The target is an HPt domain-containing protein from Arthrobacter.

Target sequence: MQVLPLVDLAVLSELESQLNDPLPAKAFAGDYVAGFPERQLRLRDSVGGRDLPAALDAALSLRNASTMVGAARLAGLATDVLAAVGAADLETLRRLLPLVERCGLETVEDLRSGYLADAVIRLPQDRGGVSR

Starting nanobody, numbered sequentially along the chain: QVQLQESGGGLVQPGGSLRLSCAASGSIYSISRMGWYRQAPGKQREQVATITASGFIKYADSVKGRFTISRDNAKNTVYLQMNSLKPEDTAVYYCNALVPEDGGTSTESWGQGTQVTVSS

A model of the two together, with the target as the first chain:
Amino acid sequence: MQVLPLVDLAVLSELESQLNDPLPAKAFAGDYVAGFPERQLRLRDSVGGRDLPAALDAALSLRNASTMVGAARLAGLATDVLAAVGAADLETLRRLLPLVERCGLETVEDLRSGYLADAVIRLPQDRGGVSR
Amino acid sequence: QVQLQESGGGLVQPGGSLRLSCAASGSIYSISRMGWYRQAPGKQREQVATITASGFIKYADSVKGRFTISRDNAKNTVYLQMNSLKPEDTAVYYCNALVPEDGGTSTESWGQGTQVTVSS
């Protein structure tokens, strides 16, 4: 959905509250970020290979993980993928895949550079240029 | 390539206010984190405030309660409202942006900086 946030901050806030500790929630988000490239590759390969059962599994995995971390826009796109798999609509799947990939890059970087970033990790060293 | 243009710096008395703006332009697909850093003479550049597209915000302890970062995602513009300014806030303020790129890497871009001077 176009109005869905990239990351719904309330989801992570609630997870921290339920666990009474921000560390496990940060670890979960970190695992989501680290594992996203493989999850995206599974989806791309299954759709490209026209393997609808594998595409279903990949889309379910993406939607569920995205929902749990608060990646609401990506979860919404994954829901659209699931509907297209259920209809065997290969043209729609081909159109959706680049949207998922783009949204995924934005989502992962929002988490990596925001929720997962402490000030000390992102501070430029004693320079006026690009941090690396 | 993304270009960042800061504005809003200047000279102000202690206790005064300034509003910095930074607009991103160029070949932009999306921008993840934007923020403000500052560097005073003889000191290391330090993070002042950052904000992501989803609204994750971080402030340096020295500015909490006095500075407010905000962002207009449609305009790729970040703002820093600086209130209750102190001489210790005197520095060149730099805009910074992370731009996700194809292939899963991000490029960091910096503005040229805008001088903020707080003096009696």
């Amino acid at each position: 959905m176009q109005v869905l946030p990239l990351v719904d901050l309330a989801v992570l806030s609630e997870l921290e509250s339920q666990l009474n500790d921000p560390l496990p929630a940060k670890a979960f988000a970190g695992d989501y970020v680290a594992g996203f490239p493989e999850r995206q590759l599974r989806l791309r390969d299954s759709v490209g290979g026209r393997d609808l059962p594998a595409a279903l599994d990949a889309a379910l995995s993406l939607r569920n993980a995205s929902t749990m971390v608060g990646a609401a826009r990506l979860a919404g796109l994954a829901t659209d993928v699931l509907a297209a798999v259920g209809a065997a609509d290969l043209e729609t799947l081909r159109r959706l895949l680049p949207l998922v990939e783009r949204c995924g890059l934005e989502t992962v970087e929002d988490l990596r550079s925001g929720y997962l970033a402490d000030a000390v990790i992102r501070l430029p060293q004693d320079r006026g240029g690009v941090s690396r | 390539q993304v270009q960042l243009q800061e504005s809003g710096g200047g000279l102000v008395q202690p206790g005064g206010s300034l509003r910095l703006s930074c607009a991103a332009s160029g070949s932009i697909y999306s921008i993840s984190r934007m923020g403000w850093y500052r560097q005073a003479p003889g000191k290391q550049r330090e993070q002042v405030a950052t904000i992501t597209a989803s609204g994750f915000i971080k402030y340096a302890d020295s500015v909490k309660g006095r500075f407010t970062i905000s962002r207009d995602n449609a305009k790729n513009t970040v703002y820093l409202q600086m209130n209750s300014l102190k001489p210790e806030d005197t520095a060149v303020y730099y805009c910074n942006a992370l731009v996700p790129e194809d292939g899963g890497t991000s490029t960091e871009s910096w503005g040229q900086g805008t001088q903020v001077t707080v003096s009696s």

All structures and binding effects here are model predictions, and experiments might show something different.

Y to F at position 29 of the nanobody, with E to L at position 108 — predicted call: far worse. In CDR1, F29 keeps the tyrosine's contact with target R102 and adds a backbone hydrogen bond to it. Position 108, in CDR3, has no lasting target contact either way. The binder resettles, however, losing the hydrogen bond from its S30 to target E106 and the contact of its F56 with target V7. Neither mutation can be blamed alone, and the starting sequence remains the baseline.

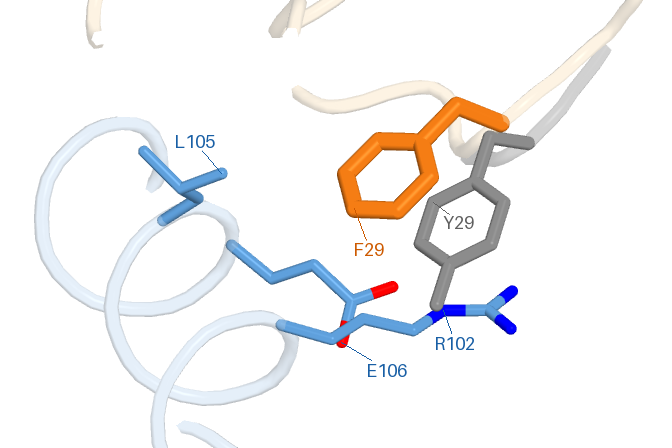
Y to F at position 29, with the old side chain in gray, the new one in orange, and target R102, L105 and E106 in blue. The close-ups each come from a single predicted structure, whose polar contacts are dashed; some don't hold up in repeat predictions, and the text doesn't count them.

The predicted binding outcome for F to Y at position 56, with the baseline as the point of comparison, is a gain. This CDR2 phenylalanine lies against a largely hydrophobic target patch: V7, L9, L12, L111, G114 and Y115. Tyrosine keeps L9, G114 and Y115, and as the binder repositions, its R33 gains a hydrogen bond to the backbone of target S113. The patch seems to suit a ring with a polar tip, even with less hydrophobic contact. Y56 is carried forward.

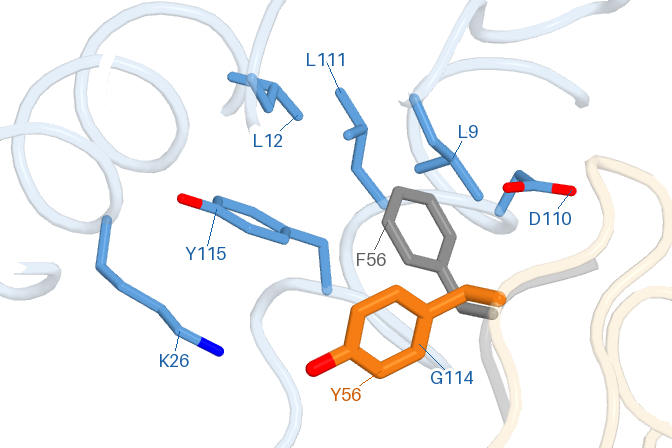
F to Y at position 56, among target L9, L12, K26, L111, G114 and Y115.

As long as Y to F at position 29, T to S at position 52 and A to N at position 53 are included together, the binder is expected to outbind the baseline. F29 again makes a backbone hydrogen bond to target R102, and now also touches L105. In CDR2, T52 only grazes the target, whereas the smaller S52 hydrogen-bonds to target D110. N53 keeps the backbone bond to D110 and reaches target L6. These additions plausibly outweigh binder R33 losing its hold on target S113 as the binding position changes. The credit belongs to the set, which enters the baseline.

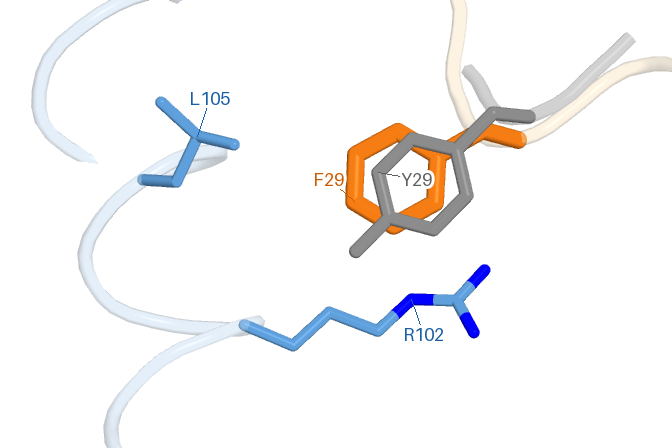
Y to F at position 29, beside target R102 and L105.

Y to R at position 56, with S to L at position 106 — predicted call: far worse. No reliable bound structure emerges, so only the old contacts offer clues. In the current baseline, Y56 covers the hydrophobic patch and hydrogen-bonds to target K26, while S106 in CDR3 hydrogen-bonds to target E109. Arginine would put a positive charge near that lysine, and leucine has no hydroxyl to offer the glutamate. Both are dropped.

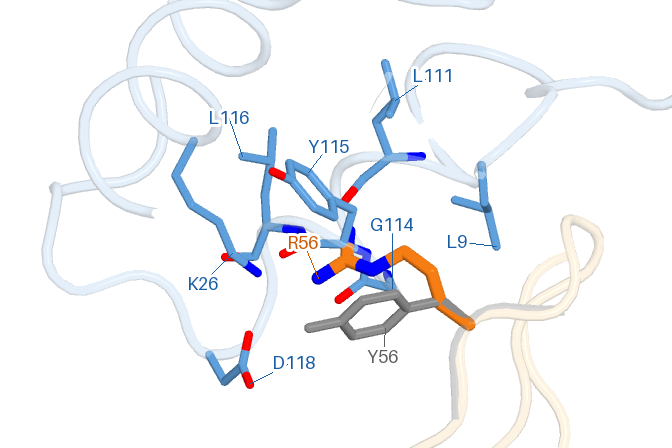
Y to R at position 56, overlaid on the baseline's pose near target L9, K26, G114 and Y115.

For S to H at position 32 and Y to W at position 56, the modelled binding outcome against the baseline is a large loss. H32, in CDR1, touches target E106 as well as E109. W56 still covers target L9, G114 and Y115 but lacks the hydrogen bond to K26. The binder moves: its L98 meets target E109, but its F29 loses the bond to R102, and its S30 and P100 leave E106 and E109. The larger rings may be displacing it. The baseline stays.

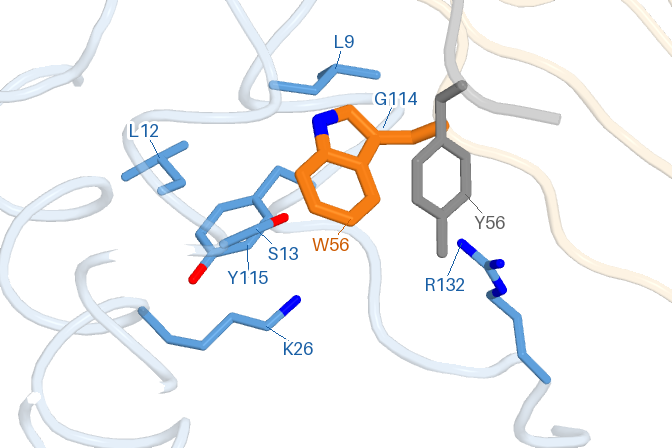
Y to W at position 56, near target L9, K26, G114 and Y115.

With S to F at position 30, S to N at position 32 and K to M at position 58 included, the binder is predicted to track the baseline closely. F30 adds target L6 to its E106 contact, N32 hydrogen-bonds to target S113 and the E109 backbone, and M58 in CDR2 touches target A117 as well as D118. Binder R33 also regains S113. These gains appear to be offset, as binder F29 loses its bond to R102 and P100 leaves E109. None of the mutations is kept.

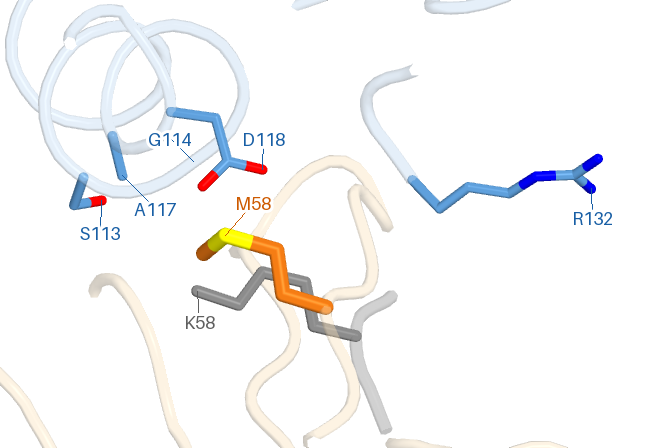
K to M at position 58, near target S113, G114, A117 and D118.

S to A at position 52, with L to D at position 98 — predicted call: far worse. The complex cannot be modelled with confidence. Alanine removes the hydroxyl that bonds to target D110. L98, in CDR3, only brushes target S113, but an aspartate there would bring negative charge toward a helix already carrying E109 and D110. Either could be responsible, and both are discarded.

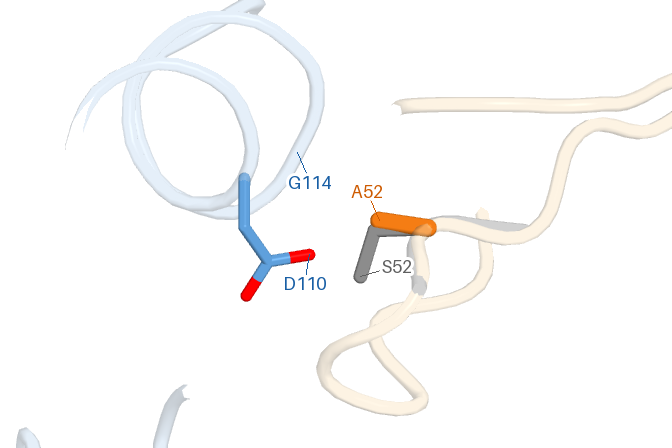
S to A at position 52, superimposed on the baseline's pose beside target D110 and G114.

Relative to the baseline, the computed binding outcome for N to G at position 53, S to N at position 54 and S to L at position 106 is a large loss. The binder finds no convincing placement. Baseline S54, in CDR2, hydrogen-bonds to target D110 through both side chain and backbone, bonds to the backbone of V7, and nestles against V7 and L9. Asparagine may be too long for this arrangement. Glycine also removes the side chain that meets target L6, and leucine cannot keep the bond to E109. The baseline is unchanged.

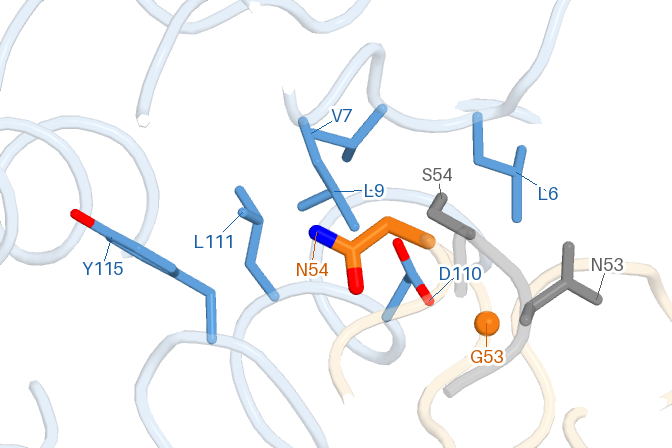
S to N at position 54 and N to G at position 53, laid onto the baseline's pose near target L6, V7, L9 and D110.

As long as Y to V at position 56 and L to Y at position 98 are included, the binder is expected to underperform the baseline badly. There is no dependable bound structure to inspect. Valine has neither the ring that covers the target's hydrophobic patch nor the hydroxyl that reaches K26. Tyrosine adds bulk at a position that only skims target S113, with unclear effect. Neither is retained.

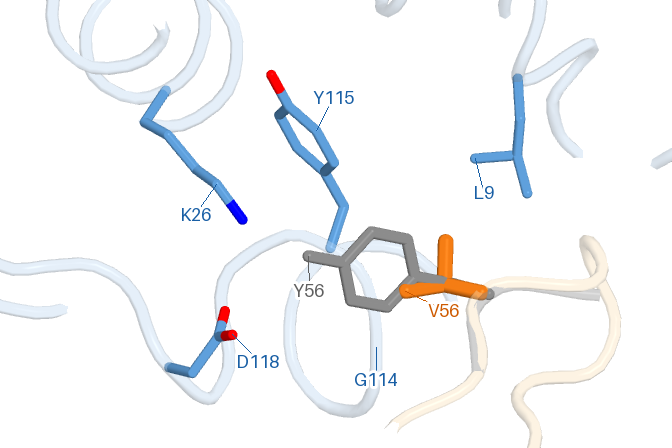
Y to V at position 56, overlaid on the baseline's pose near target L9, K26, G114 and Y115.

S to R at position 54, Y to W at position 56 and L to P at position 98 — predicted call: far worse. The binder's placement is again uncertain. Arginine could in principle pair with target D110, but is probably too large for the serine's space beside V7 and L9. Tryptophan removes the hydroxyl that bonds to target K26, and proline may distort the base of CDR3. The baseline stands.

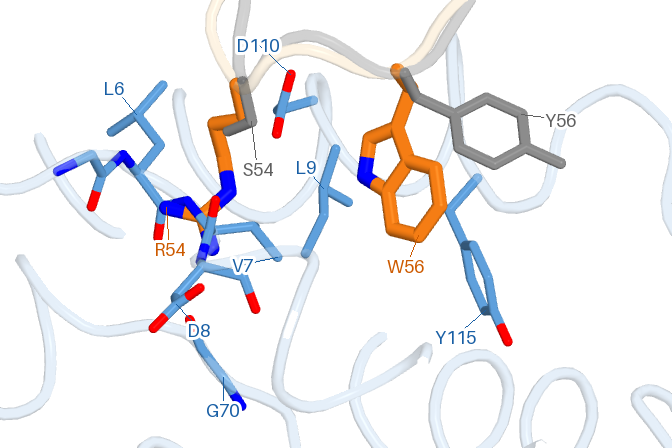
Y to W at position 56 and S to R at position 54, placed on the baseline's pose near target V7, L9, D110 and Y115.

The predicted binding outcome for F to Y at position 29, S to T at position 52 and N to R at position 53, compared with the baseline, is a large loss. R53 keeps the contacts with target L6 and D110 and adds a salt bridge to E106, while binder R33 bonds to the S113 backbone. But Y29 leaves target R102 and L105, T52 loses the hydrogen bond to D110, and binder S30 slips off E106. The salt bridge apparently cannot make up for these losses, so the design is set aside.

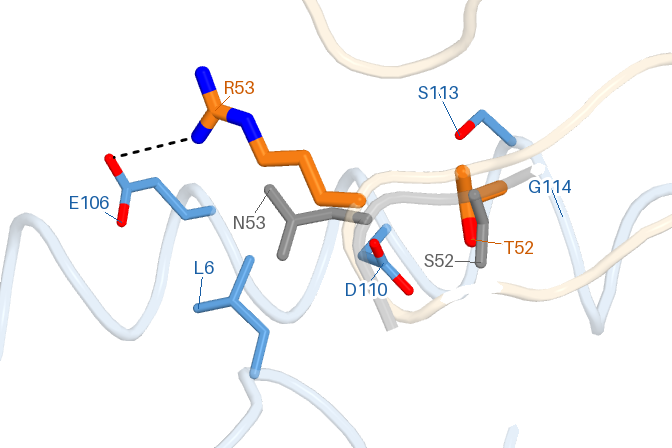
N to R at position 53 and S to T at position 52, near target L6, E106, D110, S113 and G114.

With F to R at position 29, R to E at position 33 and N to R at position 53 included, the binder is predicted to fall far short of the baseline. No trustworthy complex results. R29 would place a positive charge by target R102, where phenylalanine sat against R102 and L105. R33 has only a faint contact with target S113, but reversing its charge near an acidic helix may be unfavorable. The effect of R53 cannot be separated out, and nothing is carried forward.

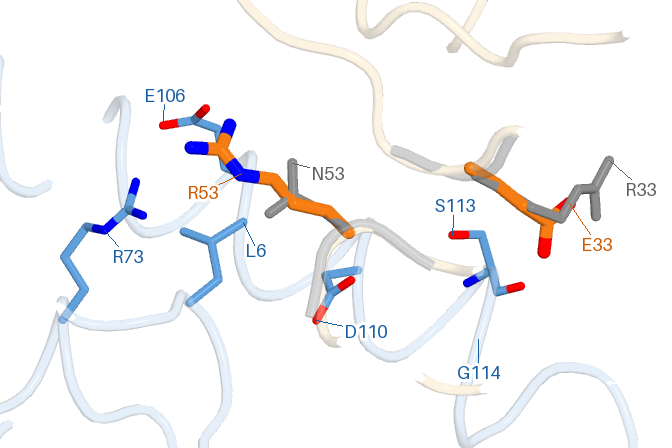
N to R at position 53 and R to E at position 33, overlaid on the baseline's pose near target L6, E106, D110 and S113.

S to P at position 54 — predicted call: far worse. This mutation alone leaves the binder without a well-defined placement. Proline lacks both the hydroxyl and the backbone NH of serine, so it probably cannot make the hydrogen bonds to target D110 and V7. S54 stays.

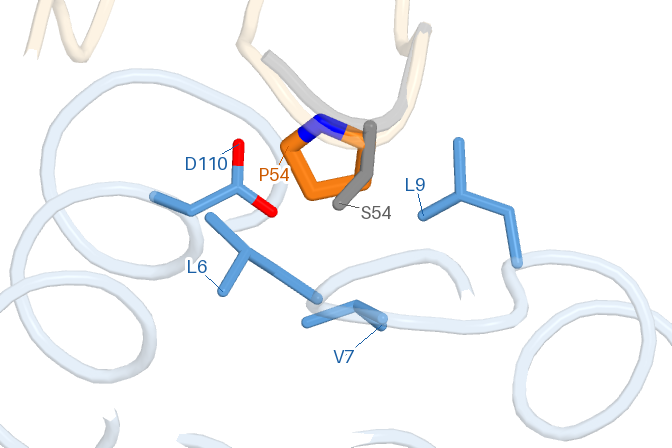
S to P at position 54, superimposed on the baseline's pose beside target L6, V7, L9 and D110.

For S to Y at position 54, the computed binding outcome against the baseline is a large loss. The modelled complex is unreliable. Tyrosine has a hydroxyl, but holds it at the far end of a bulky ring, likely out of position for target D110 and the V7 backbone. The serine is kept.

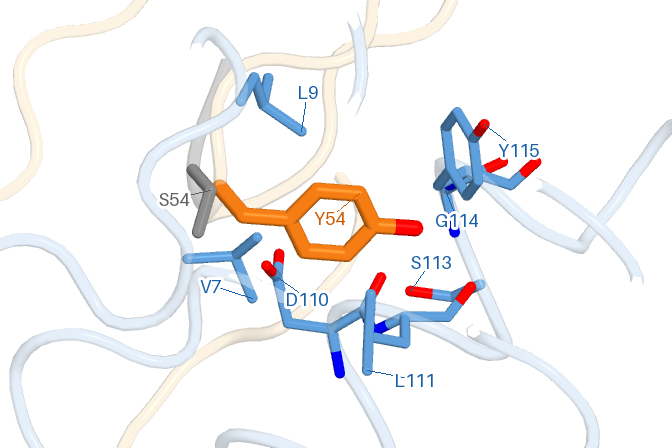
S to Y at position 54, laid onto the baseline's pose near target V7, L9, D110 and Y115.

As long as S to V at position 54 is included, the binder is expected to underperform the baseline by a wide margin. It again has no credible bound position. Valine is fairly small and might suit target V7 and L9, but it is branched and its side chain cannot hydrogen-bond. Together with proline and tyrosine, this suggests that the site needs both small size and a hydroxyl near the backbone. The baseline keeps S54.

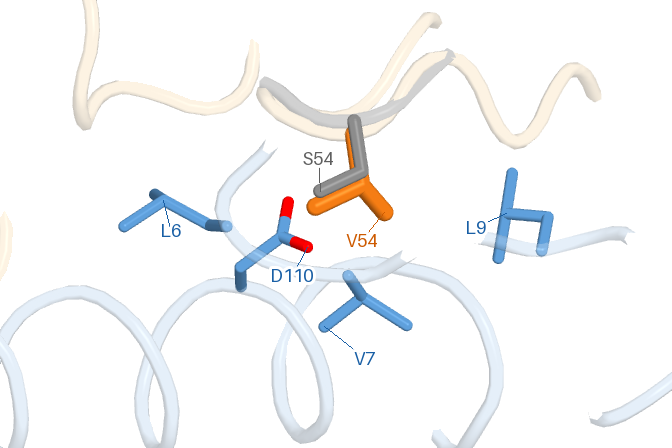
S to V at position 54, overlaid on the baseline's pose beside target L6, V7, L9 and D110.

P to L at position 100, with D to E at position 102 — predicted call: better. Both lie in CDR3. Where P100 touches only target E109, L100 extends along the helix over L105, E106 and E109, plausibly meeting the leucine and the carbon stems of the glutamates. Binder D102 has no persistent contact, and E102 just brushes target L105. Binder S32 also gains a hydrogen bond to the E109 backbone. The contacts point toward L100, but neither mutation is tested alone. Both join the baseline.

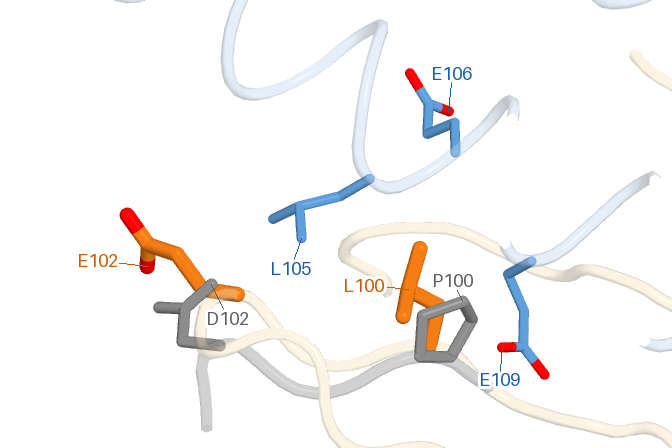
P to L at position 100 and D to E at position 102, beside target L105, E106 and E109.

With the new baseline as the point of comparison, the predicted binding outcome for S to Q at position 30 and Y to V at position 56 is a large loss. Q30 still touches target E106 but loses the serine's hydrogen bond to it. V56 still meets target L9, G114 and Y115, without the bond to K26. As the binder reorients, its S32 loses hydrogen bonds to E109 and S113, and its S52 loses the one to D110. The damage seems to spread well beyond the mutated sites, and both mutations are dropped.

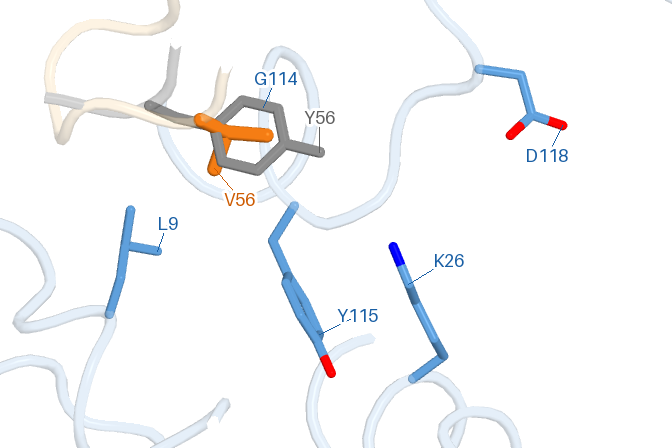
Y to V at position 56, near target L9, K26, G114, Y115 and D118.

With L to F at position 98 included, the binder is expected to track the baseline closely. Leucine lightly touches target E109 and S113, while phenylalanine rests more firmly on S113. Binder R33 regains S113 and binder S106 lies against E109, but S32 loses its bond to the E109 backbone. This looks like an even trade, and L98 stays.

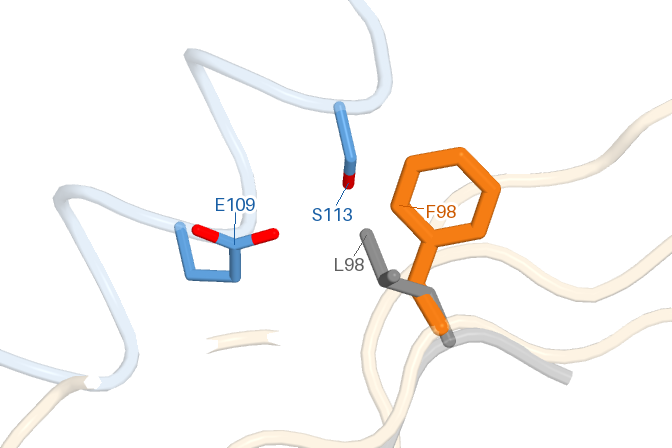
L to F at position 98, beside target E109 and S113.

The best design overall carries F29, S52, N53, Y56, L100 and E102. It is predicted to bind far better than the start, and its interface is modelled with confidence.

Final sequence: QVQLQESGGGLVQPGGSLRLSCAASGSIFSISRMGWYRQAPGKQREQVATISNSGYIKYADSVKGRFTISRDNAKNTVYLQMNSLKPEDTAVYYCNALVLEEGGTSTESWGQGTQVTVSS

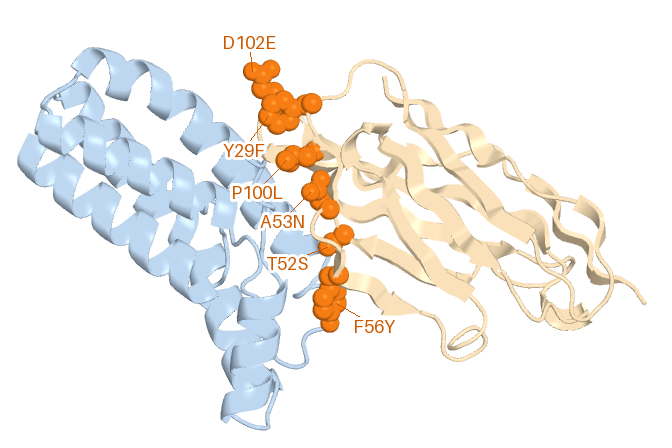
The whole final complex, with the target in pale blue, the binder in pale orange, and side chains that differ from the start as orange spheres.

The predictions favor a binder anchored by CDR2, with small polar side chains around target D110. Serine at position 54 has the clearest support, bridging D110 and the V7 backbone where proline, tyrosine and valine each fare far worse. Binder S52 and the backbone of N53 also bond to D110. At position 56 they favor tyrosine, with its ring on target L9, G114 and Y115 and its hydroxyl able to reach K26.

Along the target helix from R102 to S113, the predictions favor hydrophobic side chains near R102 and L105, supplied by binder F29 and L100, although both gains come alongside other mutations. Binder serines 30, 32 and 106 provide hydrogen bonds to target E106, E109 and S113. Binder K58 forms a salt bridge with target D118, though positions 30, 32 and 58 tolerate a joint replacement, and position 98 accepts leucine or phenylalanine.

The main things to avoid are bulk or loss of the hydroxyl at position 54 and, on the evidence of combined mutations, tryptophan, valine or arginine at position 56 and charges that match nearby target residues. An added contact is no guarantee of a predicted gain when hydrogen bonds are lost elsewhere.